# Redesigning an antibody Fv against an SCP2 domain

The target was an SCP2 domain-containing protein from Bilateria: MAQPKDFRVSVLFEILEGQLKQSGKPFVDKVKGTFCFKIKKDGKMGVWVVDMKNGSGSVKYDPKGKAEVTITIDDEDFIKLLTNELNPQQAFFQGKMKLAGNLGLAMRMKALESQLRPKL

The starting Fv, with VH and VL each numbered sequentially, was: VH: QVQLVQSGAEVAKPGTSVKLSCKASGYTNTNANVQWVKQRPGQGLEWIGTISLVEGSTGYAQKFQGKATLTADKSSKTVYMHLSSLASEDSAVYYCARTELPLDILDAYWGQGTSVTVSS VL: DIVMTQSHLSMSTSLGDPVSITCKASQDVDDLLAWYQQKPGQSPRRLIYSASTRDIGVPDRFTGSGAGTDFTFTISSVQAEDLAVYYCQQEYSNIHTFGGGTKLEIK

Every structure and every effect on binding was a computer prediction, and none was measured.

## 1. VH A108Q

The first swap, VH A108Q in CDR-H3, was computed to be favorable and gave us our new working design. Neither alanine nor glutamine held a steady contact with the target, and elsewhere VL Leu32 lost its packing against target Gly104. The contacts did not explain the gain.

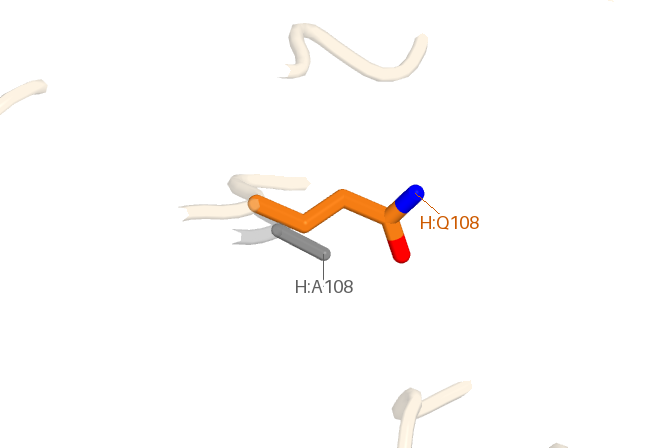
VH A108Q, with the old side chain gray and the new one orange; target residues, blue in these close-ups, are here too distant to appear. Throughout, dashed lines are the polar contacts of just the one model drawn; the text goes by what most predictions agree on, which may be fewer bonds.

## 2. VL N94D

Next came VL N94D in CDR-L3, which was computed to be about neutral, so the working design stayed as it was. The swap added a negative charge, but neither amide nor acid had a steady partner on the target. On the other chain, VH Asn29 picked up packing against target Phe92, to no evident benefit.

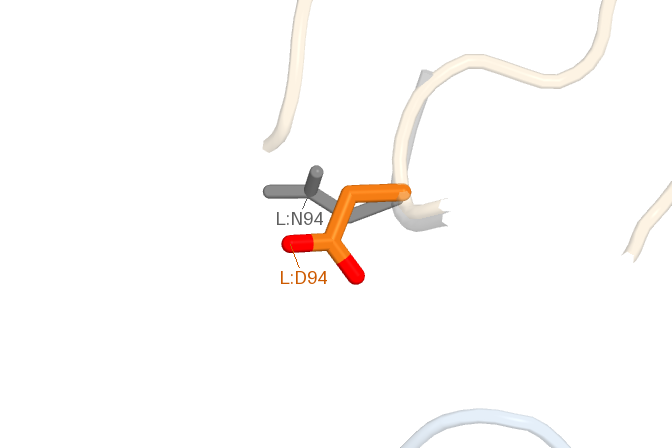
VL N94D, with no target residue near enough to be drawn.

## 3. VH L106G

VH L106G, in CDR-H3, was computed to be strongly unfavorable and was dropped. The leucine had rested against target Leu103 and Met107, two hydrophobic residues a helical turn apart. With glycine there, the complex could no longer be modelled reliably. Losing that nonpolar cover was a likely cause, though a looser loop may have contributed.

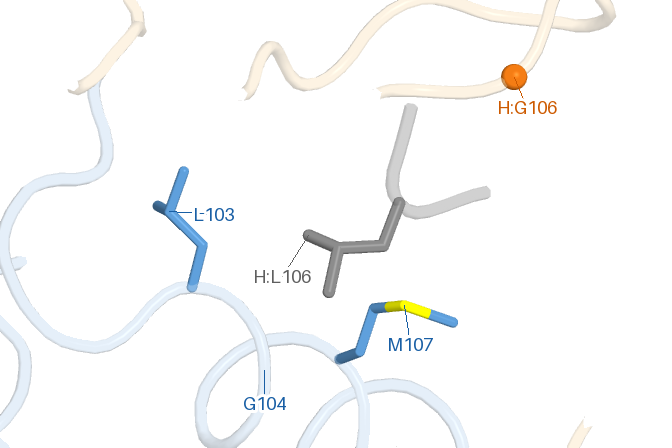
VH L106G, overlaid on the earlier design's pose beside target Leu103, Gly104 and Met107.

## 4. VH N33F + V54R + L101N

Together, VH N33F + V54R + L101N were computed to be highly unfavorable, and none was kept. VH Asn33 had hydrogen-bonded to the backbone of target Gly101 and touched target Leu103. VH Val54 had sat against target Ala100, and VH Leu101 against target Ala106 and Met107. The variant had no dependable binding position. With the chemistry changed in all three VH loops, no single swap could be blamed.

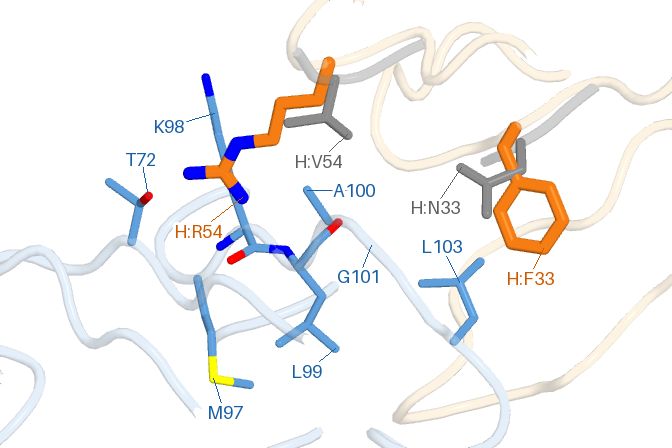
VH V54R + N33F, overlaid on the earlier design's pose near target Lys98, Leu99, Ala100, Gly101 and Leu103.

## 5. VH L101Q

On its own, VH L101Q was computed to be strongly unfavorable, and the leucine stayed. Where leucine had packed against target Ala106 and Met107, glutamine left the placement of the whole Fv uncertain. The two side chains are similar in size, which suggested that this greasy patch tolerated a polar amide poorly.

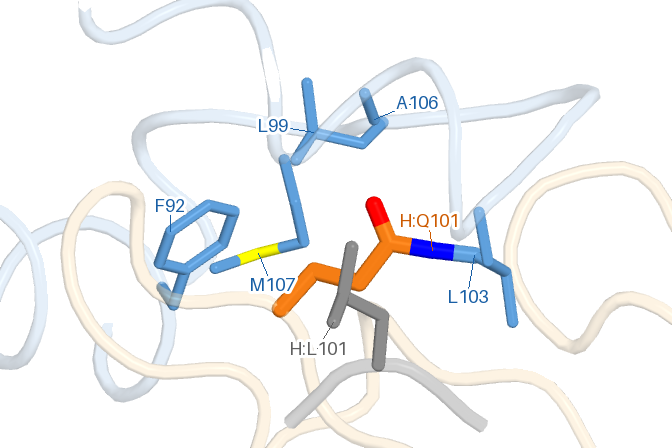
VH L101Q among target Phe92, Leu99, Leu103, Ala106 and Met107.

## 6. VH S52G + P102S

The pair VH S52G + P102S was computed to be strongly favorable and entered the working design. VH Ser52, in CDR-H2, had only grazed target Ala100, as VH Pro102, in CDR-H3, had grazed target Phe92 and Phe93. Neither replacement made a lasting contact.

The new packing appeared elsewhere: VH Tyr27 on target Phe93, VH Leu103 on target Phe92, and VL Leu32 on target Leu105. Perhaps freer backbones let other side chains settle, although the two swaps were never separated.

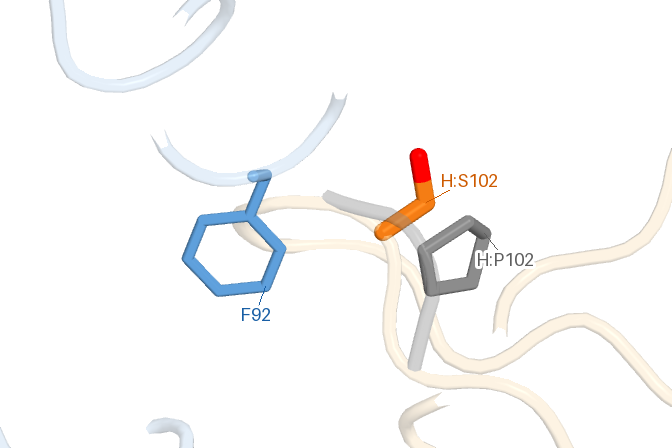
VH P102S next to target Phe92.

## 7. VH T30P + L103P + D107N

This step combined VH T30P + L103P + D107N, was computed to be favorable, and was carried forward. In CDR-H1, Thr30 had brushed target Lys98, whereas Pro30 lay against target Phe93. In CDR-H3, Pro103 kept the leucine's contacts with target Pro88, Gln89 and Phe92, while position 107 had no steady partner before or after.

VH Asn29 also gained packing on target Phe93, VH Val54 on target Leu99, and VH Leu101 on target Phe92. Proline restricts the backbone and may have steadied both loops, but the credit belonged to the trio.

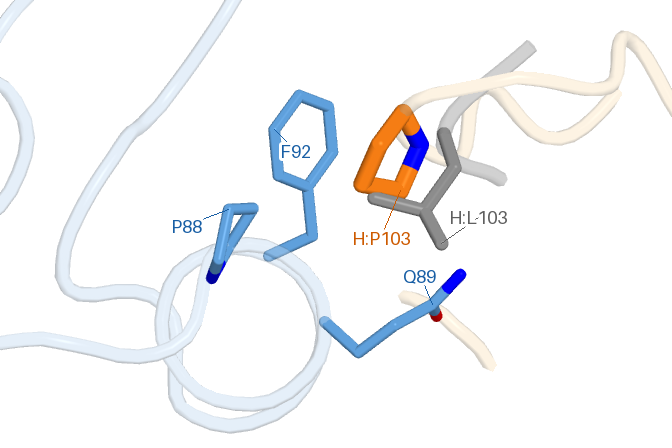
VH L103P facing target Pro88, Gln89 and Phe92.

## 8. VH N31S + N33S + I105L

VH N31S + N33S + I105L was computed to be unfavorable and was set aside. In CDR-H1, Asn31 had hydrogen-bonded to the target backbone at both Met97 and Leu99. Serine kept the bond and packing at Leu99, but lost Met97 and the packing on target Lys98. VH Ser33 gave up the bond to target Gly101 and hardly reached target Leu103. Either residue at VH 105 just skimmed target Met107, and VH Val54 came off target Leu99. Serine was probably too short to replace the amides along this stretch of backbone.

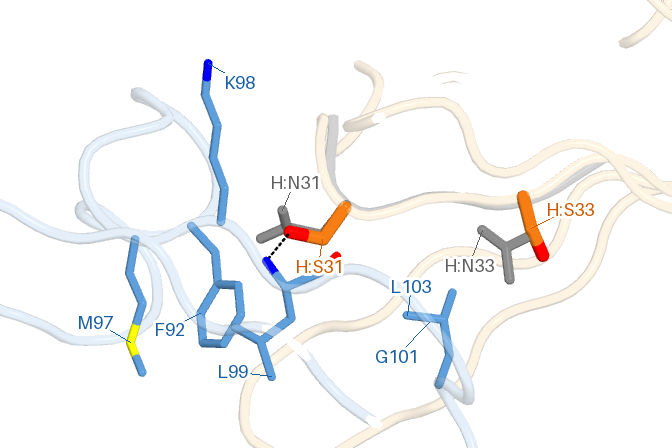
VH N31S + N33S alongside target Met97, Lys98, Leu99, Gly101 and Leu103.

## 9. VH E55D + P103W + D104G

With VH E55D + P103W + D104G, the result was computed to be unfavorable, leaving the working design unchanged. VH Asp55 still met target Ala100. VH Trp103 kept the proline's partners and also reached target Met109, Lys110 and Glu113. However, VH Gly104 forfeited the salt bridge to target Lys110 and merely brushed target Met107, while VH Pro30 left target Phe93. A wider footprint, then, did not guarantee better predicted binding.

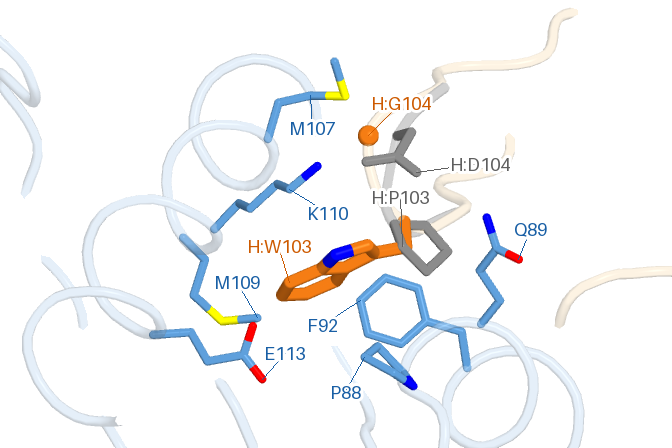
VH P103W + D104G with target Pro88, Gln89, Phe92, Met107, Met109, Lys110 and Glu113.

## 10. VH T28Y + VH I105L + VL Y49L

Spanning both chains, VH T28Y + VH I105L + VL Y49L was computed to be unfavorable and went no further. VH Tyr28 lost the threonine's faint touch on target Phe93, and VH 105 remained marginal at target Met107. The framework residue VL Tyr49 had packed against that methionine, and leucine did not. Aromatic rings pair well with methionine, so this loss may have mattered, but VH Pro30 also slipped from target Phe93, and VL Leu32 from target Gly104.

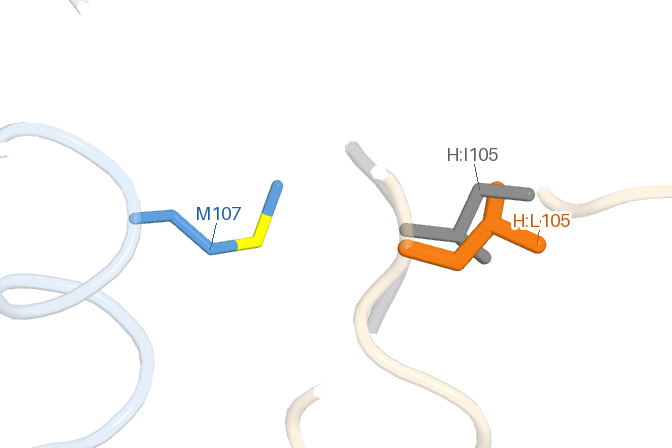
VH I105L near target Met107.

## 11. VH P103G

The single swap VH P103G was computed to be unfavorable by a wide margin, so proline remained. Its ring had fitted against target Pro88, Gln89 and Phe92, while glycine made only glancing contact with the last two. VH Pro30 lost target Phe93 as well. Glycine removed both a packing surface and a backbone restraint, and either could have been costly.

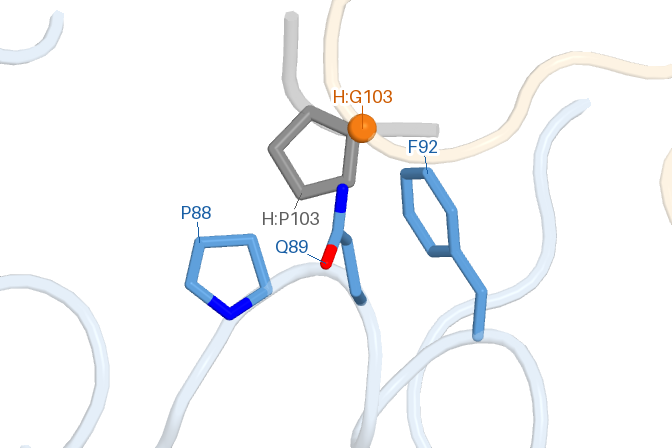
VH P103G opposite target Pro88, Gln89 and Phe92.

## 12. VH N29F + V54N

We come to VH N29F + V54N, which was computed to be unfavorable and was not retained. VH Phe29 reached target Phe92 as well as Phe93, the asparagine's partner. In CDR-H2, Asn54 traded the valine's packing on target Leu99 and Ala100 for a hydrogen bond to the Leu99 backbone. Meanwhile VH Leu101 lost target Leu103, and VL Leu32 lost target Gly104. The new contacts apparently did not repay the nonpolar packing given up.

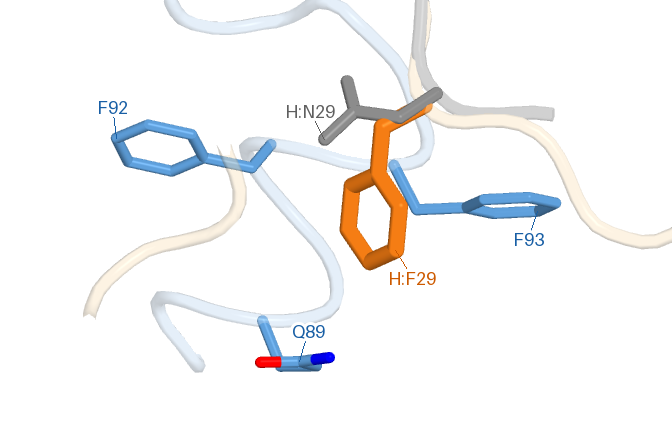
VH N29F beside target Gln89, Phe92 and Phe93.

## 13. VL Y92G

In CDR-L3, VL Y92G was computed to be unfavorable, and the working design kept its tyrosine. That residue had made a backbone hydrogen bond to target Asn102, which glycine scarcely touched. VL Asp30 gained packing on target Lys32, without making up the difference. Why would removing a side chain cost a backbone bond? Possibly the tyrosine had helped hold the loop in shape.

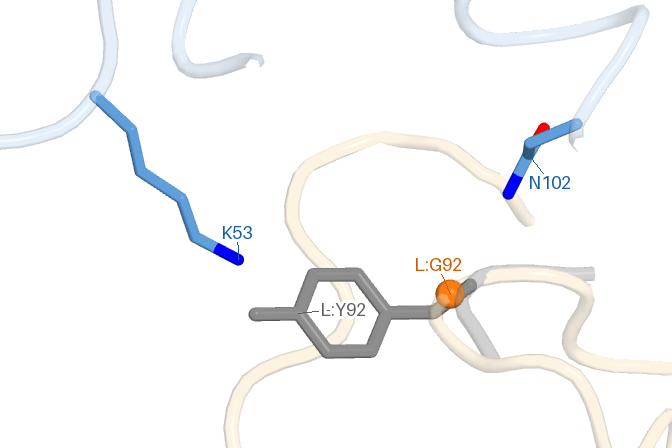
VL Y92G with target Lys53 and Asn102.

## 14. VH P103I

VH P103I was computed to be unfavorable and was discarded. Isoleucine packed against target Pro88, Gln89 and Phe92 just as proline had, so the contacts gave no explanation. Taken with the leucine, tryptophan and glycine variants, the result suggested that proline's compact, constrained shape counted for more than bulk here.

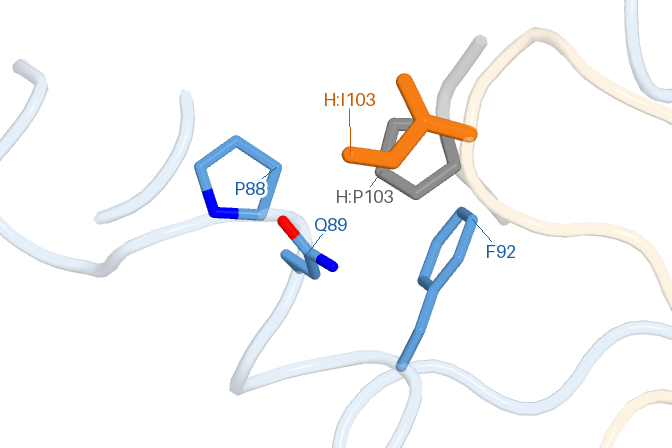
VH P103I next to target Pro88, Gln89 and Phe92.

## 15. VH N33L + VH L101A + VL D30Y

The combination VH N33L + VH L101A + VL D30Y was computed to be strongly unfavorable and was left behind. VH Asn33 had bonded to the backbone of target Gly101, and VH Leu101 had nestled among target Phe92, Leu99, Leu103 and Met107. VL Asp30 had formed salt bridges with target Lys32 and Arg108. The swaps removed an amide, hydrophobic bulk and a charge at once, and no trustworthy model of the complex emerged to tell their effects apart.

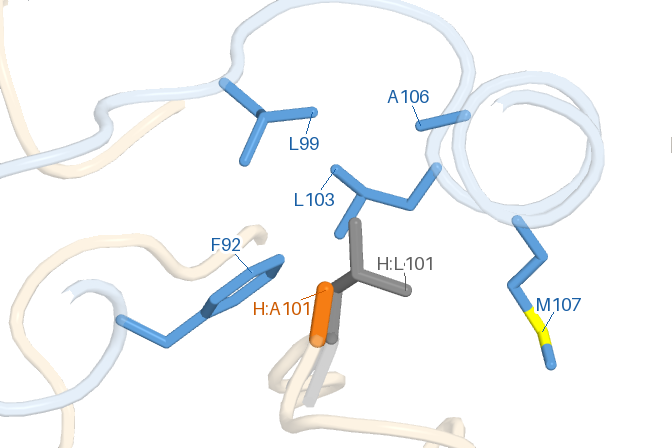
VH L101A, overlaid on the earlier design's pose among target Phe92, Leu99, Leu103, Ala106 and Met107.

## 16. VH D104Y + VL L32A

For VH D104Y + VL L32A, the effect was computed to be highly unfavorable, and neither swap was adopted. VH Tyr104 replaced the salt bridge to target Lys110 with packing on that lysine and a hydrogen bond to target Glu113. In CDR-L1, Ala32 lost the leucine's contact with target Gly104, and VH Pro30 also parted from target Phe93. Both steps that removed VH Asp104 fared poorly, hinting that its charge mattered, though neither changed it alone.

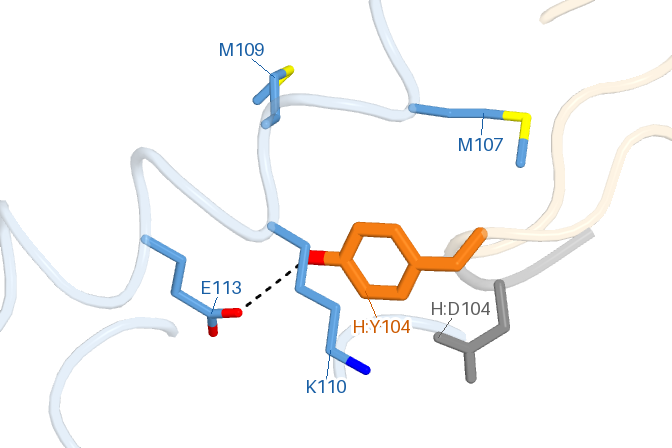
VH D104Y with target Met107, Met109, Lys110 and Glu113.

## The resulting design and its lessons

The best design came from step 7 and carried VH T30P + S52G + P102S + L103P + D107N + A108Q, with VL unchanged. It was computed to be far more favorable than the start, and its interface was modelled with confidence.

Its sequence was: VH: QVQLVQSGAEVAKPGTSVKLSCKASGYTNPNANVQWVKQRPGQGLEWIGTIGLVEGSTGYAQKFQGKATLTADKSSKTVYMHLSSLASEDSAVYYCARTELSPDILNQYWGQGTSVTVSS VL: DIVMTQSHLSMSTSLGDPVSITCKASQDVDDLLAWYQQKPGQSPRRLIYSASTRDIGVPDRFTGSGAGTDFTFTISSVQAEDLAVYYCQQEYSNIHTFGGGTKLEIK

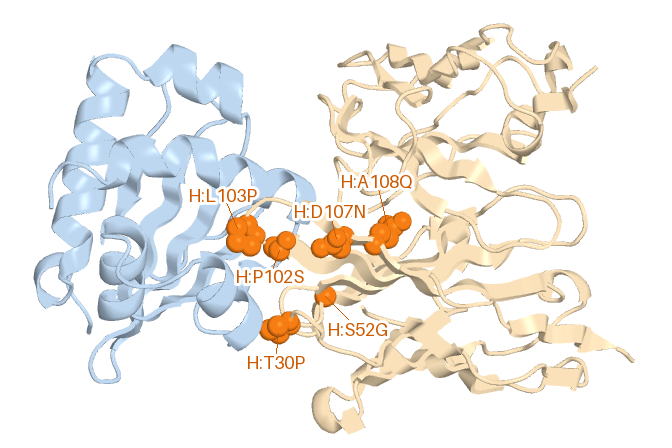
The whole final complex, with the target pale blue, the binder pale orange and the side chains that differ from the start as orange spheres.

So what did this target want? At the center, the predictions favored leucines at VH 101 and 106, covering the hydrophobic surface around target Leu103 and Met107. They also favored proline at VH 103, against target Pro88, Gln89 and Phe92, and tyrosine over glycine at VL 92. Single swaps supported each of these choices.

The remaining preferences rested on combined swaps or modelled contacts. Asparagines at VH 31 and 33 bonded to the target backbone, while aspartates at VH 104, VL 30 and VL 31 met the target's positive Lys110, Lys32 and Arg108. VH Pro30, VH Val54, VL Leu32 and VL Tyr49 supplied further packing, and the largest gain came with small residues at VH 52 and 102, which held no steady contact themselves.

The predictions argued against making the central leucines small or polar, shortening the backbone-binding asparagines, or giving up salt bridges for bulky aromatics, even when those touched more of the target.